User: The target is a bacterial FkbM family methyltransferase, possibly just one domain of it: MQKIKYSLFNFYRLLFSRPSFYSLNRFLYRCSLSGMGVMNFESDAISGESDFLNKVLKGQRGVVVDVGANVGRYSAQVLDISDGIEVYAFEPHPINFKELCEAVKSERFHPYNCAVGESDGELQLFDYDSAKGSSHASLYKDVIEGIHGHSAVSLSVQVYSLGEFLSSAGIDRVQLLKIDTEGNELSVLKGVESYIASKKIDVIHFEFNEMNVSSRVFFRDFWKMLQGYDVYRLLPRGMVKIDSYNPLYCEIFAYQNIVAFAQR

The starting binder is a nanobody: EVQLVESGGGVVQPGGSLRLSCAASGFTFSRYIMYWYRQAAGIERELIASIEPVGPAYYVDSVKGRFTISRDNSENTMYLQMNSLRAEDTGLYYCAARRPGRVYEENYYWGQGTLVTVSS

Predicted structure:
């Protein structure tokens, strides 16, 4: 098996490892990424998020936490799937937060206008140089300017540790923690590390993407923190288990949904 | 034994004010979401305000700006300050408590209610 693979790689190299085939090789790389669950962002069905949410939440009861709730699409989906679930949502941008509160009307919805991070404090939130909020506002100026290619402006936001919030709020168990903070995902997990270590969070869903270049966070950092969890990447239909850390297949700085299930 | 005891109800003229209290015992008050519901005659009881263990209070539109919910975790007591009272605010006011994640009403603790009458 291993020798056959190397022979195929050598054969491919002889034929196609040339400058004139570079565009073809990039196209095949992009096809492989889509097959692996990477850059499947066109819809919740294509990303696999809708199937995932239904499978883990239907008929369930408890608390879901939505960090980086934006304008409430994910929170609204969660609330629609089960009437026994309530959502605690965190969105730091005041314009997005206003839209969130207008879009999601439920007694089971608890919105908070703050950022979530490793410890309590204040941080600068960077956004596009415009009068409107954006879905790409970030705690990292480099995400706005370096990845998205736009001028950034800043606003000061409150930051809370999720672990301290959950403890103070009397929330002893979380069915699903969703994190989409445009590069701040590891800091969110660090702020709730005690819940992760004691497996008080059943399922963690986070994005890994190009913003992690700006935040200087590797997939390996999540892998180390999620010891005790089974880690998967979402596909349009189902998910693939990541059995071991491998930089070639894990350090892909492009949109992907990672889900982690507490081992029992 | 869990108890929620409301007090402070009474008769008041339109435009007046009342302060309701809900004294709690038998559970860890600081970990519970606290609610005020009201029930007018012949109508199902309705949520009017809530307060989280941590974070903001929430109000239905009909009382927003007129009613203020608060809690004192050291005294195990929740309050409802009702200002600019109207005839439609007349009803039996209940306090309720639940844990986060236990959303169904069968999981709530309920008080007996305190009557508020707004009439000239």
């Amino acid at each position: 098996m291993q020798k056959i693979k190397y022979s195929l790689f050598n054969f491919y190299r002889l034929l196609f490892s040339r400058p004139s085939f570079y565009s073809l090789n990039r196209f095949l790389y992009r096809c492989s990424l889509s097959g692996m669950g990477v850059m499947n962002f066109e819809s919740d069905a294509i990303s696999g998020e809708s199937d995932f949410l239904n499978k883990v939440l239907k008929g369930q009861r408890g608390v879901v936490v939505d960090v980086g709730a934006n304008v409430g699409r994910y929170s609204a989906q969660v609330l629609d799937i089960s009437d026994g679930i309530e959502v605690y949502a965190f969105e730091p941008h005041p314009i997005n937060f206003k839209e969130l509160c207008e879009a999601v009307k439920s007694e089971r919805f608890h919105p908070y206008n703050c950022a979530v991070g490793e410890s309590d404090g204040e941080l600068q939130l960077f956004d596009y140089d415009s009068a409107k909020g954006s879905s790409h506002a970030s705690l990292y100026k480099d995400v706005i300017e370096g990845i998205h290619g736009h001028s950034a402006v800043s606003l000061s936001v409150q930051v809370y540790s999720l672990g301290e919030f959950l403890s103070s709020a009397g929330i002893d168990r979380v069915q699903l923690l969703k994190i989409d903070t445009e590069g701040n995902e590891l800091s969110v997990l660090k702020g709730v590390e005690s819940y992760i270590a004691s497996k008080k969070i059943d399922v963690i869903h986070f994005e890994f993407n190009e913003m992690n270049v700006s935040s200087r966070v590797f997939f390996r950092d999540f892998w180390k923190m999620l010891q005790g969890y089974d880690v998967y990447r979402l596909l349009p239909r189902g998910m693939v288990k990541i059995d071991s850390y491998n930089p070639l297949y894990c350090e892909i700085f492009a949109y992907q949904n990672i889900v982690a299930f507490a081992q029992r | 034994e869990v108890q929620l005891v409301e007090s402070g109800g009474g008769v008041v003229q339109p435009g007046g004010s009342l302060r309701l209290s809900c004294a709690a015992s038998g559970f860890t008050f600081s970990r519970y979401i606290m609610y005020w519901y009201r029930q007018a005659a012949g109508i199902e009881r309705e949520l009017i305000a809530s307060i989280e263990p941590v974070g903001p209070a929430y109000y239905v539109d009909s009382v927003k700006g007129r009613f203020t919910i608060s809690r004192d975790n050291s005294e195990n007591t929740m309050y409802l300050q009702m200002n600019s009272l109207r005839a439609e605010d007349t009803g039996l006011y209940y306090c309720a408590a639940r844990r986060p994640g236990r959303v169904y009403e069968e999981n709530y603790y309920w008080g007996q209610g305190t009557l508020v009458t707004v009439s000239s």

How does it sit on the target?

Advisor: The structures and binding effects here are computed, so they are plausible estimates rather than measurements. Numbering is sequential along each chain, not by an antibody scheme.

The binder's CDR2 loop lies against target strand residues H110 and Y112 and the helix carrying F165, S168 and A169. CDR1 reaches the target loop at G170 and D172. CDR3 meets that same loop and extends across target E86 to D83 and G84.

User: What does R31T do?

Advisor: Binder R31, in CDR1, rests against target G170 and forms a salt bridge with D172. The edit is predicted to weaken binding greatly. Threonine still touches G170, but the bridge is gone and the pose shifts. Binder R99 also loses its bridge to D172, and binder V54 its backbone hydrogen bond to target Y112, suggesting that R31 helps position the whole nanobody.

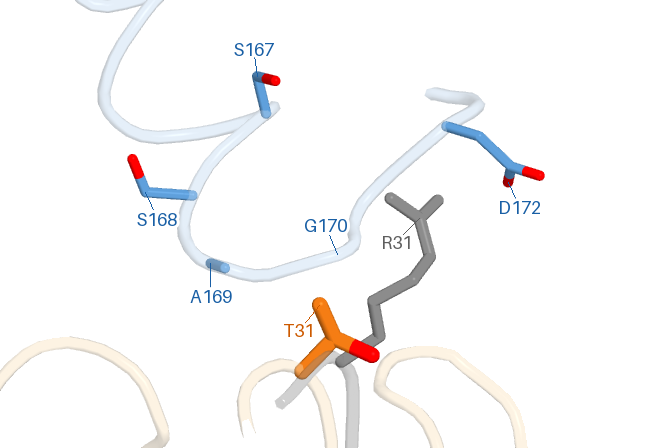
R31T near target G170 and D172, with the old side chain gray, the new one orange and target residues blue. In every panel, a dashed line is a polar contact in that particular model; the description keeps to bonds found in a majority of the models.

User: And E52T?

Advisor: In CDR2, E52 hydrogen-bonds to target H110. Much weaker binding is predicted with threonine. This candidate has no reliable pose, but a short, neutral side chain probably cannot replace the carboxylate as a partner for histidine.

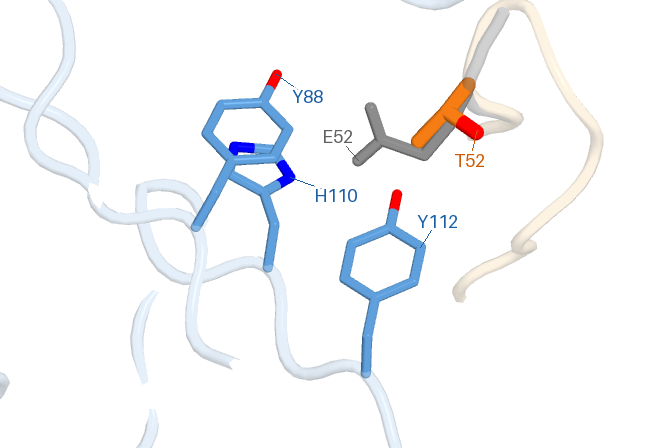
E52T laid onto the working design's pose, near target Y88, H110 and Y112.

User: What about R102K?

Advisor: R102, in CDR3, only grazes target E86. Predicted binding is essentially unchanged, and the edit is not kept. Lysine makes the same marginal contact, so either long, positive side chain seems acceptable.

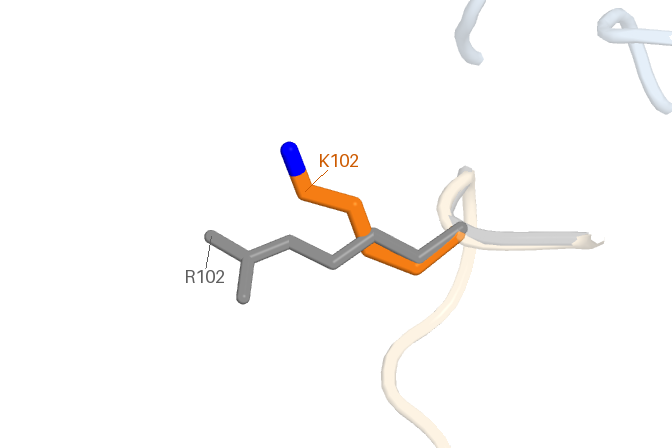
R102K, with no target residue close enough to be drawn.

User: How does G101E fare?

Advisor: G101, in CDR3, makes a backbone hydrogen bond to target E86. Glutamate is predicted to weaken binding severely, and the nanobody can no longer be placed with confidence. A side chain here may crowd the interface while bringing negative charge close to E86.

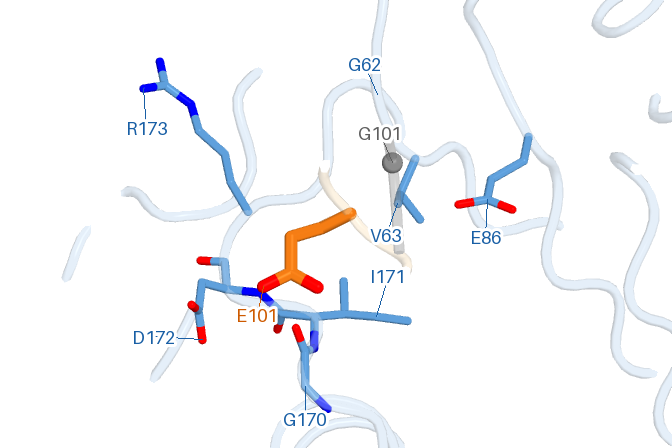
G101E overlaid on the working design's pose, among target V63, E86, I171 and D172.

User: What happens with V54T?

Advisor: V54, in CDR2, nestles against target F165, S168 and A169, and makes a backbone hydrogen bond to Y112. Predicted binding weakens sharply, with no dependable pose. Threonine is nearly the same shape as valine, so the likely problem is a polar hydroxyl in a largely hydrophobic contact.

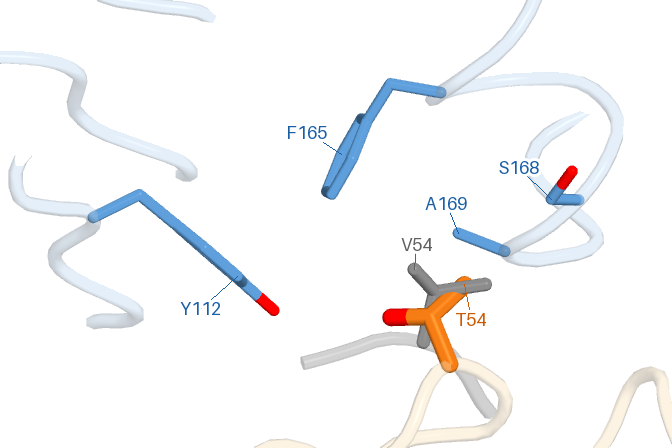
V54T laid onto the working design's pose, beside target Y112, F165, S168 and A169.

User: And Y58H?

Advisor: Y58, in CDR2, just brushes target P111. This candidate is predicted to bind far more weakly, and its placement is uncertain. So faint a starting contact does not explain the loss.

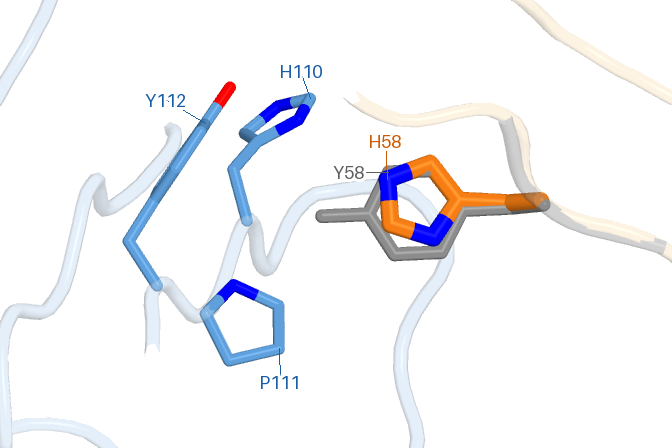
Y58H overlaid on the working design's pose, near target H110, P111 and Y112.

User: What does R98K do?

Advisor: R98, in CDR3, forms a salt bridge with target E86. Lysine is predicted to weaken binding greatly, and no trustworthy pose emerges. Positive charge alone appears insufficient: arginine reaches farther, and its flat guanidinium group can offer a carboxylate two hydrogen bonds at once.

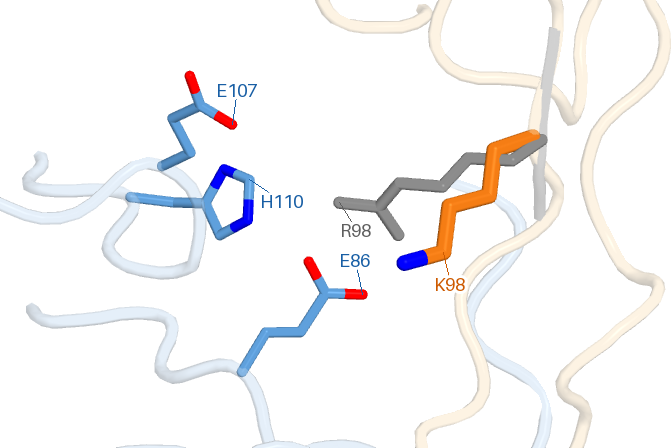
R98K laid onto the working design's pose, with target E86, E107 and H110.

User: How about I33N?

Advisor: I33, in CDR1, lightly touches target Y88 and H110. The prediction is much weaker binding, without a settled pose. Those light contacts say little about why, though polar asparagine may be a poor neighbor for the rings or may support the binder's loops less well.

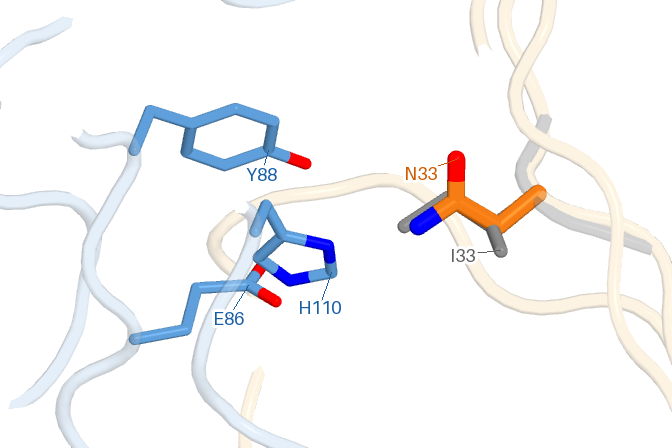
I33N overlaid on the working design's pose, near target E86, Y88 and H110.

User: And P100I?

Advisor: P100, in CDR3, sits against target I171. The edit is expected to weaken binding severely, and it leaves the pose unresolved. Isoleucine is also nonpolar, so what matters may be proline's compact ring or its restraint on the loop backbone.

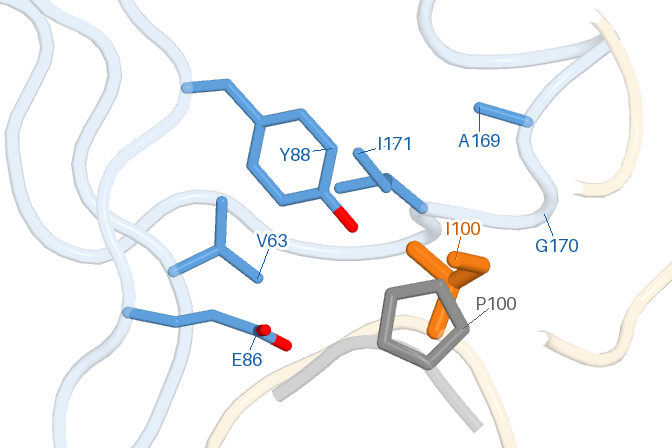
P100I laid onto the working design's pose, among target V63, Y88, G170 and I171.

User: What about V54I?

Advisor: This replaces the CDR2 valine lying against target F165, S168 and A169. Predicted binding stays about level, so valine remains. Isoleucine keeps all three contacts, though not the backbone hydrogen bond to target Y112. Taken with V54T, this suggests that the site tolerates a little extra bulk better than polarity.

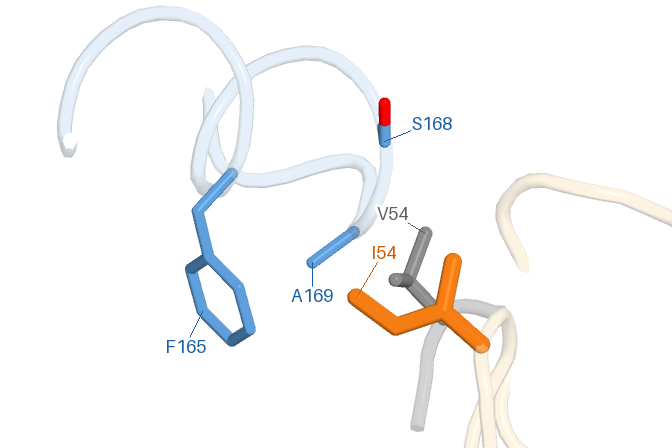
V54I beside target F165, S168 and A169.

User: How does R102L fare?

Advisor: Binder R102 has only its glancing contact with target E86. With leucine, modelled binding weakens drastically and no reliable pose is found. The contacts do not account for this. Since lysine is tolerated, positive charge near an acidic patch, or simply a water-friendly side chain, may matter.

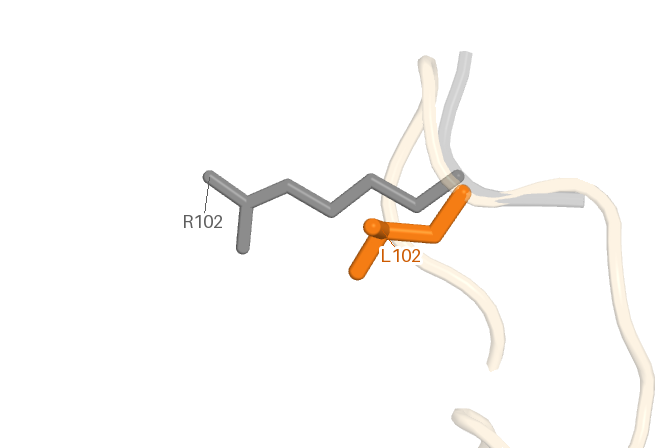
R102L overlaid on the working design's pose, with no target residue near enough to be drawn.

User: What happens with P56Y?

Advisor: P56, in CDR2, leans on target Y112. The edit is predicted to strengthen binding, and this candidate becomes the working design. Tyrosine keeps the contact while its neighbors adjust: binder E52 gains a hydrogen bond to Y112, and binder V54 trades its backbone hydrogen bond to that residue for packing against it. The larger aromatic surface, or a backbone freed from proline, may let CDR2 settle more snugly.

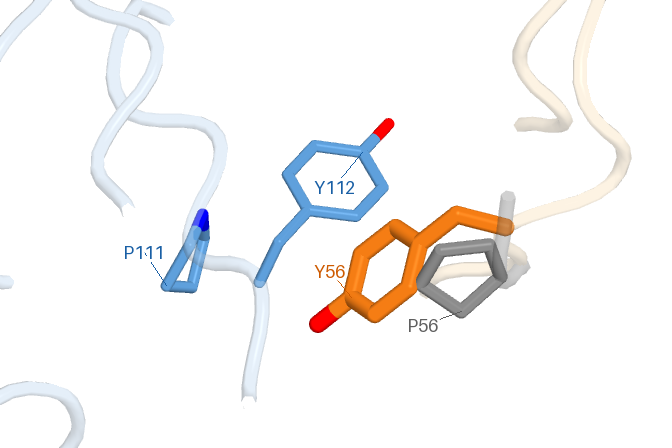
P56Y beside target P111 and Y112.

User: And E52F?

Advisor: In the working design, E52 now hydrogen-bonds to target H110 and Y112 and also presses against H110. Phenylalanine is predicted to weaken binding greatly, leaving no credible pose. Its ring cannot make those hydrogen bonds and may be too bulky. As with E52T, losing the carboxylate is a likely cause.

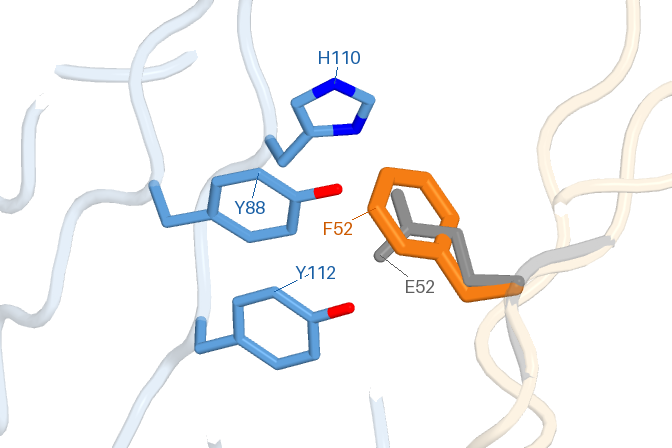
E52F laid onto the working design's pose, near target Y88, H110 and Y112.

User: What about E52D?

Advisor: This edits the same glutamate, bonded to target H110 and Y112. Aspartate is predicted to strengthen binding, so it joins P56Y in the working design. It preserves both hydrogen bonds and the packing against H110. Elsewhere, binder Y35 gains a hydrogen bond to target E107, binder Y56 meets target H110, and binder Y58 meets target S106. A shorter link to the same carboxylate plausibly draws this face of the nanobody closer.

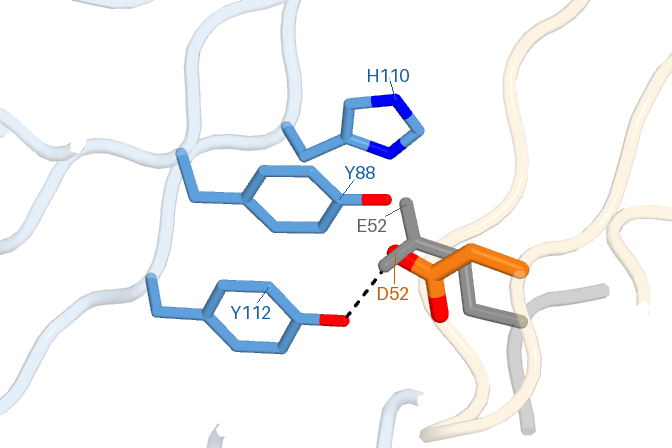
E52D with target Y88, H110 and Y112.

User: What does Y58D do?

Advisor: Binder Y58 now lies against target S106 and E107. Binding is predicted to weaken sharply. Aspartate finds no lasting contact and the pose shifts: binder Y35 loses its hydrogen bond to E107, and binder D52 loses its bond and packing with target H110. Repulsion from E107 may contribute, but histidine also fares poorly here, hinting that tyrosine's large ring matters.

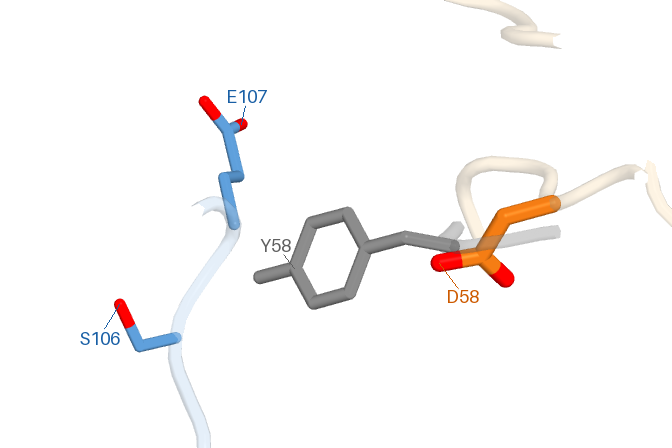
Y58D near target S106 and E107.

User: And R99H?

Advisor: R99, in CDR3, hydrogen-bonds to the backbone of target G170 and forms a salt bridge with D172. Far weaker binding is predicted, and the candidate cannot be reliably placed. Histidine is shorter and mostly uncharged at neutral pH, so it probably cannot maintain those interactions.

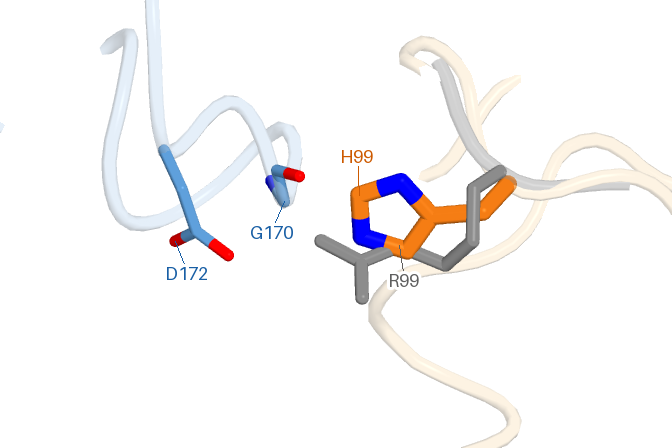
R99H overlaid on the working design's pose, beside target G170 and D172.

User: Which design comes out best overall?

Advisor: The working design carrying E52D and P56Y, which is predicted to bind much more strongly than the starting nanobody: EVQLVESGGGVVQPGGSLRLSCAASGFTFSRYIMYWYRQAAGIERELIASIDPVGYAYYVDSVKGRFTISRDNSENTMYLQMNSLRAEDTGLYYCAARRPGRVYEENYYWGQGTLVTVSS

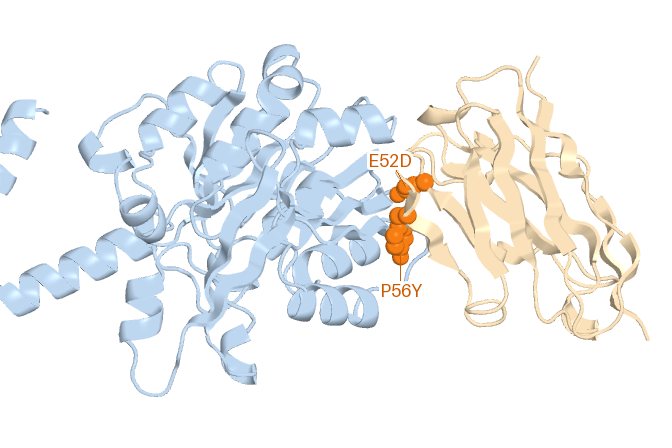
The final complex, with the target pale blue, the binder pale orange and the side chains changed by E52D and P56Y as orange spheres.

User: What does this target want from a binder?

Advisor: The predictions favor arginines facing its acidic residues: binder R31 and R99 at target D172, and binder R98 at target E86. In CDR3 they also favor compact P100 and G101, and either arginine or lysine at 102. Binder V103 and Y104 cover the area around target G84, though no edit tests them.

In CDR2, they favor a carboxylate at 52, preferably aspartate, for target H110 and Y112, and nonpolar valine or isoleucine at 54 against the helix. Tyrosine suits both binder position 56, along target H110 to Y112, and position 58, beside target S106 and E107.

They argue against shortening the bridging arginines, removing the charge at binder positions 52 or 102, replacing P100 with a branched side chain, putting an acid at 58 or 101, or making 33 or 54 polar. Even binder residues with little modelled contact, such as I33 and R102, should not be assumed free to change.